Tuning an antibody Fv against a DUF1871 family protein

The surface covered by this antibody Fv lay on a DUF1871 family protein from Acidiphilium. It comprised the last helix of the sequence shown, the tail after it, and a neighboring loop and helix.

Target: MTTDNEAISRLRKTVSDILWNDWDPIGISSFSNARDEYDAYVIPICRLLAARPDQAAIYDELVHLAQDIIGLDTVDADSTSKAARKLYLLTV

Starting design: VH: QVQLQESGPGLVKPSETLSLTCTVSGGLSRDNHWSWIRQPPGKGLEWIGYISYSGRTDYNPSLRSRVTISVDTSKNQFSLKLSSVTAADTAVYYCARTRIDVDLGTRTLDIWGQGTMVTVSS VL: DIQMTQSPSSLSASVGDRVTITCQASQDIYTYLNWYQQKPGKAPKLLIYDASTLQTGVPSRFSGSGSGTDFTFTISSLQPEDIATYYCQQTFNRPLTFGLGTKVDIK

The two are predicted to dock like this:
Amino acid sequence: MTTDNEAISRLRKTVSDILWNDWDPIGISSFSNARDEYDAYVIPICRLLAARPDQAAIYDELVHLAQDIIGLDTVDADSTSKAARKLYLLTV
Amino acid sequence: QVQLQESGPGLVKPSETLSLTCTVSGGLSRDNHWSWIRQPPGKGLEWIGYISYSGRTDYNPSLRSRVTISVDTSKNQFSLKLSSVTAADTAVYYCARTRIDVDLGTRTLDIWGQGTMVTVSS
Amino acid sequence: DIQMTQSPSSLSASVGDRVTITCQASQDIYTYLNWYQQKPGKAPKLLIYDASTLQTGVPSRFSGSGSGTDFTFTISSLQPEDIATYYCQQTFNRPLTFGLGTKVDIK
């Protein structure tokens, strides 16, 4: 039986994997030495997911992180929507 | 092989509580949700809600104040209670498995019970 | 709630005909749309998920296409056993909502 600490760690790892493999707004996931690039966003995303948001709210937060925090001019809508969908399904 | 079977009274009096059970042959998997859907005679399908293996629920807002879905993992069953019924609640009630695939982003009602007719009548 | 508008509400066609049913969402649902078949007196059966992917064991004469708000379901060559009501369902957001159905008959 998974403890609360183990469940939190598994959620954080799953979120980290989605941000890296599916979102990757900088486009660096082919370089394994950059694997921690999105780690700063994992806990904020987990907190958002605890509120059981709609998929659009998750999408908007990913756009905010990419444009306002990372500083990118544009955001790939397809990868961001895919990441938002996967994150949303973790909450249902 | 997973099979779902609804059971419960087919006739319920107005103002009383409709109560149904779905028995899942092959067991309640932890990866799926266990859903209730209804269909009034001659009309379309309405999603009622689901319960997860661990007991987390989500309900259609139109029914939320009257609906309780519960799970009994020891009996491989999940159940529906709908309180304060009226003639508008007369329908065929289905239980179904919702398969969620996070990697594909999909959510499907992939296995259904045969359905059970519930009539709300004096 | 996301409203799903199906058309037509009913149709009648001959064996071998191509049948097309449309489904329109009240907002962008990307590809998060399923199609179900319900034969008279039976439970619904999943045919297509993610707008265009056939469920295992479903005949290849069934297909789906579309994204965004406009979706199409096609039976390429209608067979007698395809007499049923067909429903679309969006899975983008809760509550999960169905179209009102399209009844398909053989003339």

Every structure and binding effect here was computed, and nothing was measured. H: and L: mark the binder's heavy and light chains, while unprefixed residues belong to the target. Numbering runs sequentially along each chain and follows no antibody scheme. Each variant was built on the current lead, initially the starting design, and compared with it.

Variant 1. H:Y50F removed the hydroxyl from a CDR-H2 tyrosine that rested against V92. The variant was predicted to bind worse. Phenylalanine still reached V92, but L:Y30 lost contact with S81. These contacts did not explain why the hydroxyl should matter.

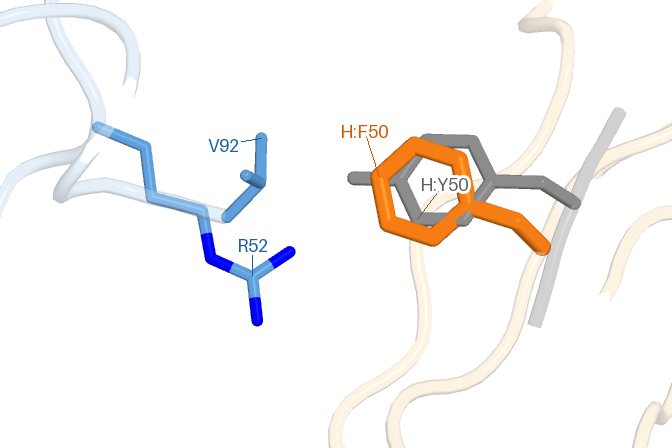
H:Y50F near target R52 and V92, with the old side chain gray, the new one orange and target residues blue. Only one of the repeated predictions is pictured each time, with dashes for its possible hydrogen bonds; the discussion ignores those that don't recur across predictions.

Variant 2. H:G105A added a methyl group in CDR-H3, where the glycine backbone hydrogen-bonded to R85. The calculation disfavored it. No reliable bound structure emerged, but the loop may have needed glycine's small size or backbone freedom.

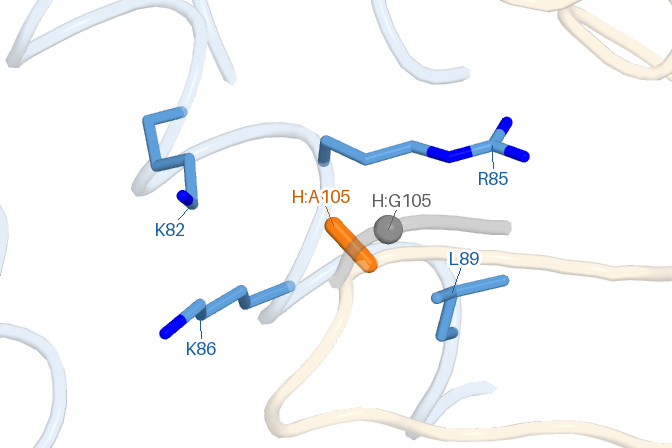
H:G105A with target K82, R85, K86 and L89.

Variant 3. L:F92T replaced a CDR-L3 ring that lay against Q55. This was predicted to destabilize the complex. The placement of the binder became uncertain, so one can only infer that threonine offered Q55 too little surface.

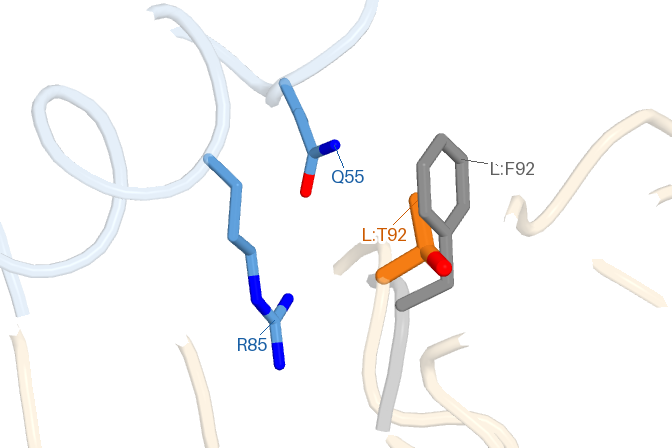
L:F92T with target Q55 and R85.

Variant 4. H:L104E + L:T91V changed a CDR-H3 leucine with no steady target contact and a CDR-L3 threonine that hydrogen-bonded to R85 through both backbone and side chain. The pair was predicted to bind better and became the current lead. Valine kept only the backbone bond, and H:R107 now lay against L89 and near R85. The glutamate made no steady contact, although its charge may have suited the basic helix from a distance.

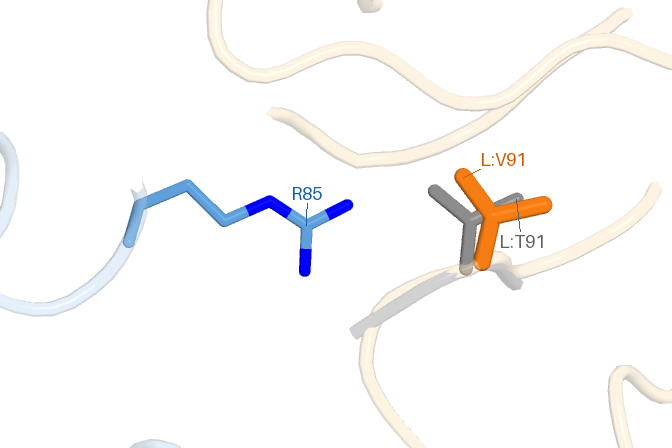
L:T91V with target R85.

Variant 5. H:V102I + H:R107L altered two CDR-H3 residues: a valine touching K86 and L90, and the arginine beside L89 and the like-charged R85. The calculation favored this variant, and both mutations were carried forward. Isoleucine touched only K86, while leucine grazed R85 and L89. R52 traded a hydrogen bond with H:Y50 for a salt bridge with H:D58, H:I100 reached V92, and the L:R94 backbone bonded to Y88. Relief of repulsion near R85 was a plausible contributor.

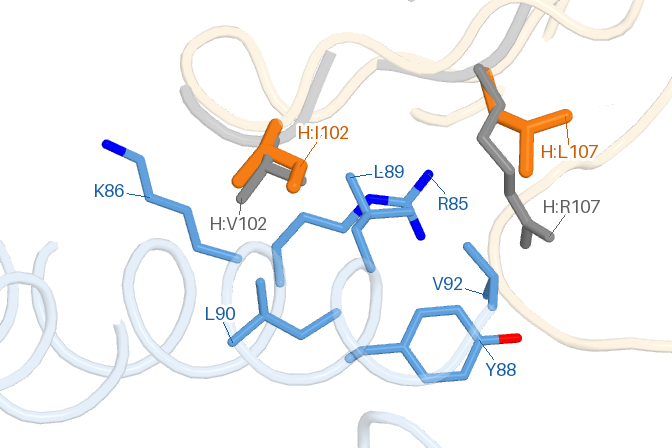
H:V102I + H:R107L with target R85, K86, Y88, L89, L90 and V92.

Variant 6. H:G105N + L:F92R replaced two residues whose backbones now both bonded to R85, the phenylalanine also covering Q55. Predicted binding was far worse, and the complex could not be modelled with confidence. Crowding at the glycine site and a positive charge near R85 were both possible causes.

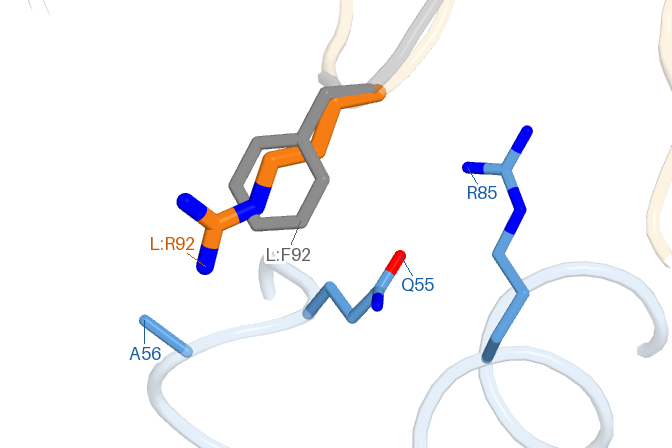
L:F92R with target Q55, A56 and R85.

Variant 7. H:I102V + L:V91T restored two starting residues, replacing an isoleucine against K86 and a valine with a backbone bond to R85. The calculation was indifferent, so the current lead stayed. Valine regained L90 and threonine its extra bond to R85, while L:F92 lost its own. This hinted that H:L104E and H:R107L had driven the earlier gains, though neither was tested alone.

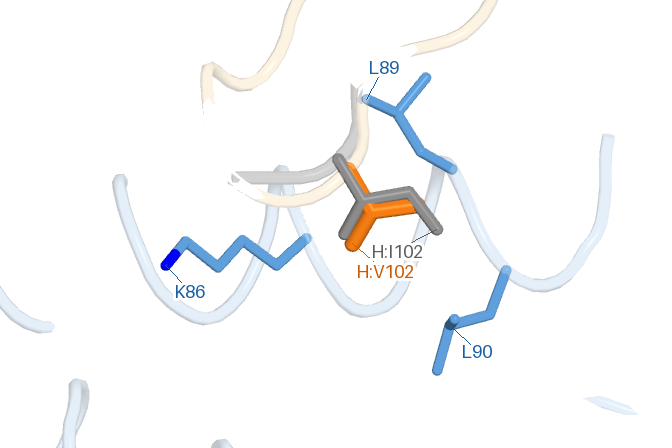
H:I102V with target K86, L89 and L90.

Variant 8. H:T98V + H:D103E changed a CDR-H3 threonine with no steady target contact and an aspartate that formed a salt bridge with K86. Together they were predicted to stabilize the complex, giving a new current lead. Glutamate kept the bridge despite approaching the like-charged D22, and valine made no steady contact. The longer acid may have met K86 more comfortably, or valine may have steadied the loop.

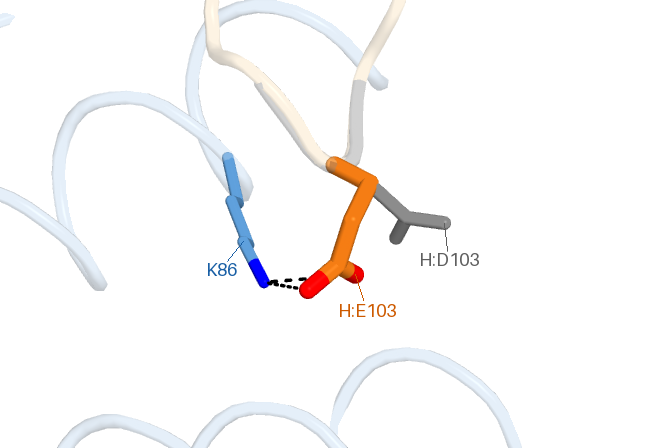
H:D103E with target K86.

Variant 9. H:I102V + L:F92Y shortened the residue against K86 and added a hydroxyl to the ring on Q55. Predicted binding was essentially unchanged, and neither mutation was kept. Valine added L90, and tyrosine preserved both the Q55 contact and the backbone bond to R85, suggesting that either ring would serve. H:I100 lost V92, and L:R94 lost a bond to T91.

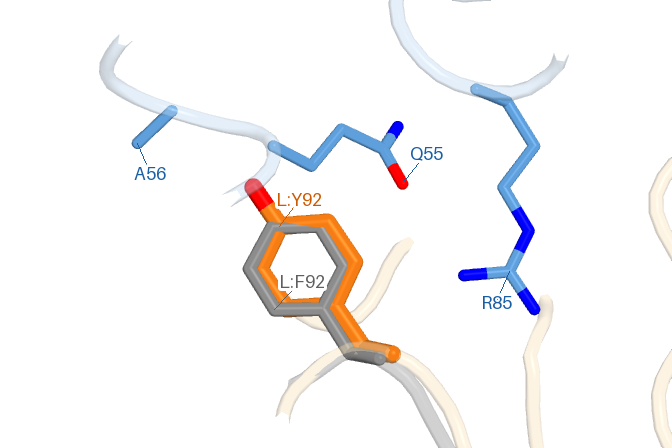
L:F92Y with target Q55, A56 and R85.

Variant 10. H:G105Y + L:Y32Q replaced the glycine bonded to R85 and a CDR-L1 tyrosine lying against that same arginine. The calculation strongly disfavored the pair. Yet the new tyrosine kept the backbone bond and touched K82, R85 and K86, while glutamine retained R85 and bonded to Q55. Loop strain or the loss of a ring against R85 may have outweighed the added contacts.

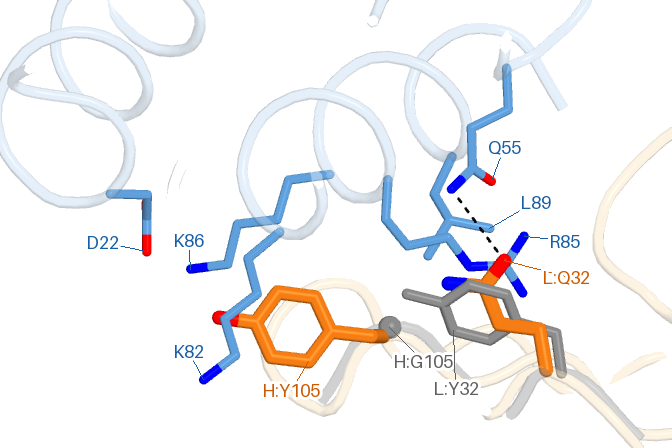
H:G105Y + L:Y32Q with target D22, Q55, K82, R85, K86 and L89.

Variant 11. H:Y50R + L:Y32F changed the tyrosines resting on V92 and R85, respectively. This variant was predicted to bind far worse. Phenylalanine stayed on R85, and arginine bonded to the V92 backbone but sat close to R52. H:H33 lost its bond to V92 and L:F92 its bond to R85, while L:R94 exchanged one with Y88 for one with R52. Repulsion and a disturbed hydrogen-bond network were likely contributors.

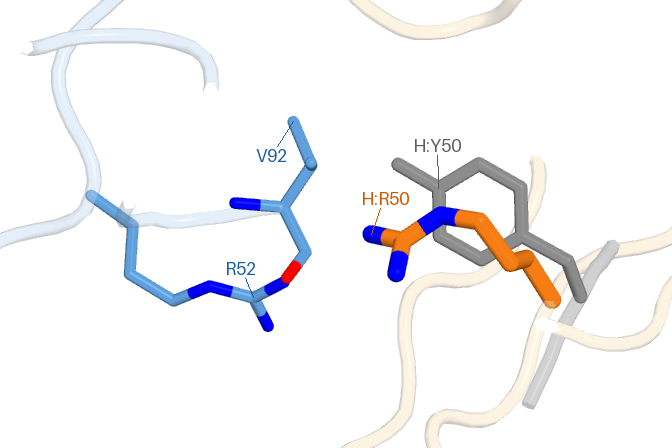
H:Y50R with target R52 and V92.

Variant 12. H:R56W + L:Y30V replaced a CDR-H2 arginine that lay against R52 and bonded to the V92 backbone, and a CDR-L1 tyrosine that skimmed Y59 and S81. The calculation showed no clear preference, and the current lead stood. Tryptophan only brushed R52 and valine only brushed S81, while L:R94 gained a bond to the T91 backbone. Losing the repulsion between arginines may have offset the lost contacts.

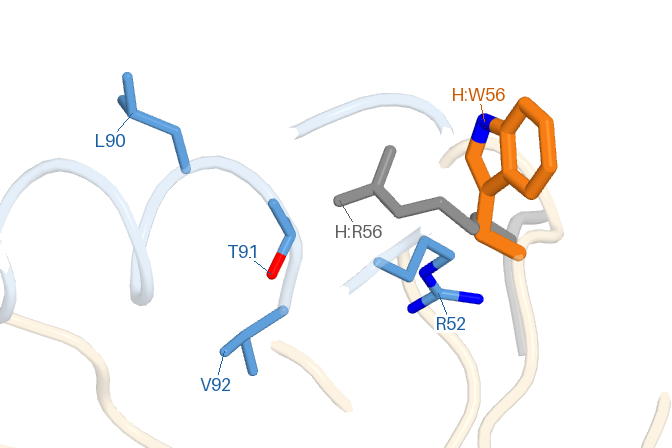
H:R56W with target R52, L90, T91 and V92.

Variant 13. H:R56L + H:L107A changed that same arginine beside R52 and V92, along with the leucine lightly touching R85, L89 and V92. The pair was predicted to destabilize the complex greatly. The new leucine had no steady target contact, and alanine only grazed R85. Since the previous variant had tolerated losing H:R56, suspicion fell on H:L107A, which may have left a gap or loosened CDR-H3.

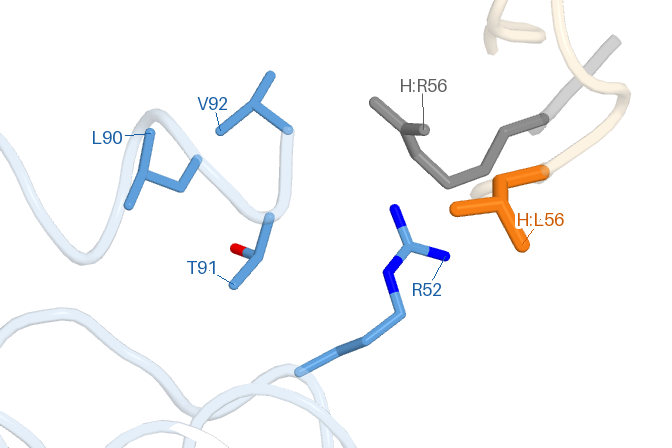
H:R56L with target R52, L90, T91 and V92.

Variant 14. H:Y50F + H:R56E revisited the tyrosine on V92 and the arginine contacting R52 and V92. The variant was predicted to bind about as well as the current lead and was not adopted. Phenylalanine stayed on V92, glutamate formed no steady bridge to R52, and L:R94 bonded to the T91 backbone. Charge reversal may have compensated for H:Y50F, though the lead had also changed since variant 1.

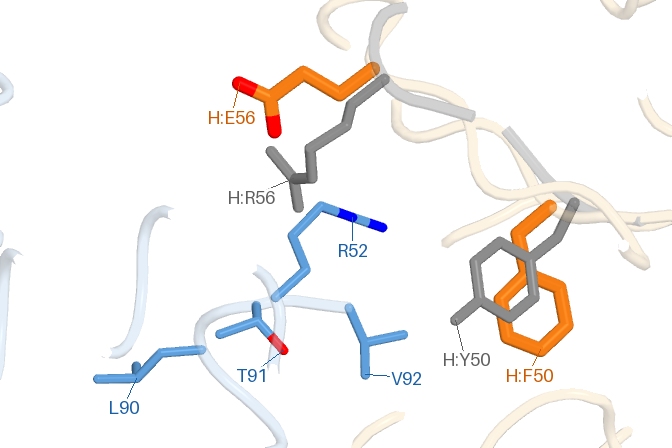
H:Y50F + H:R56E with target R52, L90, T91 and V92.

Variant 15. L:P95Q replaced a CDR-L3 proline that had no steady target contact. It was favored by the calculation and became the current lead. Glutamine made no steady contact either, but its neighbor L:R94 now lay against R52 and bonded to the backbones of R52 and P53. L:R94 gave up a bond to Y88, and L:N93 drew back from D54. Removing proline's constraint probably let the loop reposition the arginine.

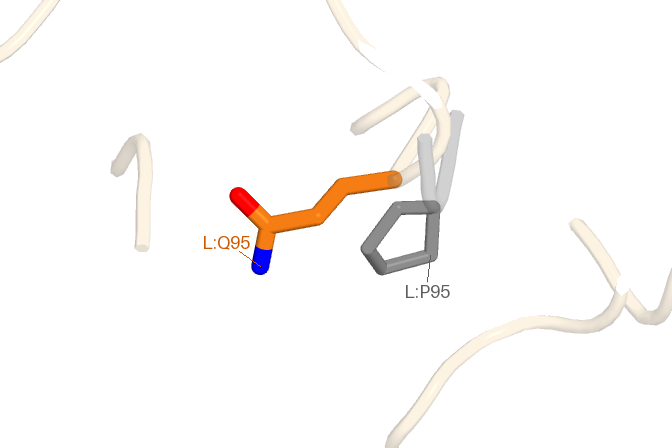
L:P95Q, with no target residue close enough to be drawn.

Variant 16. H:G105E + L:Y32H again changed the glycine and tyrosine that met R85. Predicted binding was worse. Histidine stayed against R85, and glutamate touched K82, R85 and K86, forming a salt bridge with K82. However, the backbone bond to R85 disappeared, as did bonds from H:T57 to R52 and from L:R94 to T91. Even a complementary charge apparently could not replace glycine, although histidine may have shared the cost.

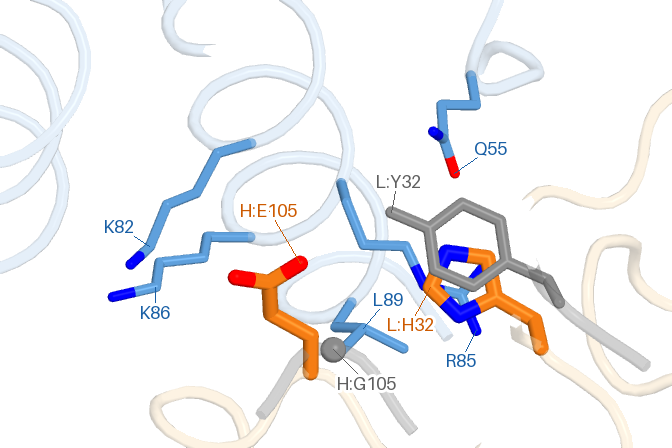
H:G105E + L:Y32H with target Q55, K82, R85, K86 and L89.

Variant 17. H:I102W + L:N93R enlarged the isoleucine against K86 and a CDR-L3 asparagine that grazed D54 and Y88. The calculation disfavored the combination. Arginine gained a salt bridge with D54, but tryptophan lay on L89 instead of K86, H:I100 lost V92, and L:R94 lost its bond to the T91 backbone. The bulky ring may have displaced its neighbors.

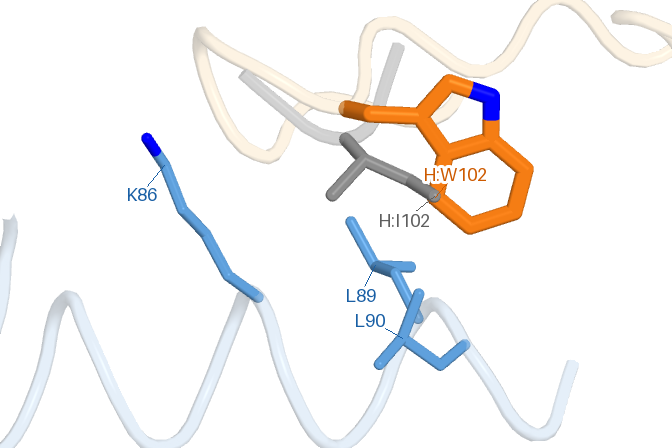
H:I102W with target K86, L89 and L90.

The best design was therefore variant 15, which carried H:T98V + H:V102I + H:D103E + H:L104E + H:R107L + L:T91V + L:P95Q. It was predicted to bind far better than the starting design, with a confidently modelled interface.

Final design: VH: QVQLQESGPGLVKPSETLSLTCTVSGGLSRDNHWSWIRQPPGKGLEWIGYISYSGRTDYNPSLRSRVTISVDTSKNQFSLKLSSVTAADTAVYYCARVRIDIEEGTLTLDIWGQGTMVTVSS VL: DIQMTQSPSSLSASVGDRVTITCQASQDIYTYLNWYQQKPGKAPKLLIYDASTLQTGVPSRFSGSGSGTDFTFTISSLQPEDIATYYCQQVFNRQLTFGLGTKVDIK

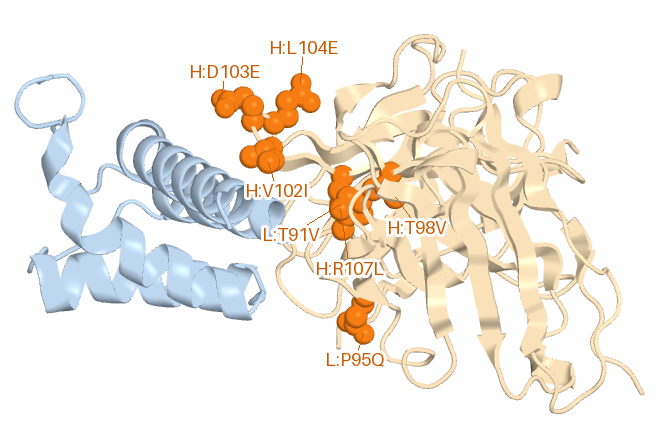
The whole final complex, with the target pale blue, the binder pale orange and side chains that differ from the start as orange spheres.

Overall, the predictions favored surrounding R85 with backbone hydrogen bonds from H:G105, L:V91 and L:F92, with L:Y32 lying against it and an aromatic ring at L:92 covering Q55. Acids at H:103 and H:58 paired with K86 and R52. H:I100, H:Y50 and H:H33 held the hydrophobic end around L89 and V92, while isoleucine or valine suited H:102 and leucine suited H:107. Glutamine at L:95 appeared to help L:R94, which spanned R52, P53, D54, Y88 and T91.

The calculation disfavored every variant that replaced H:G105 or L:Y32, though the latter was never changed alone. It also argued against threonine at L:92 and, from paired mutations only, against arginine at H:50 or L:92, tryptophan at H:102 and alanine at H:107. On this surface, the predictions favored complementary charge and well-fitting loops over simply adding contacts.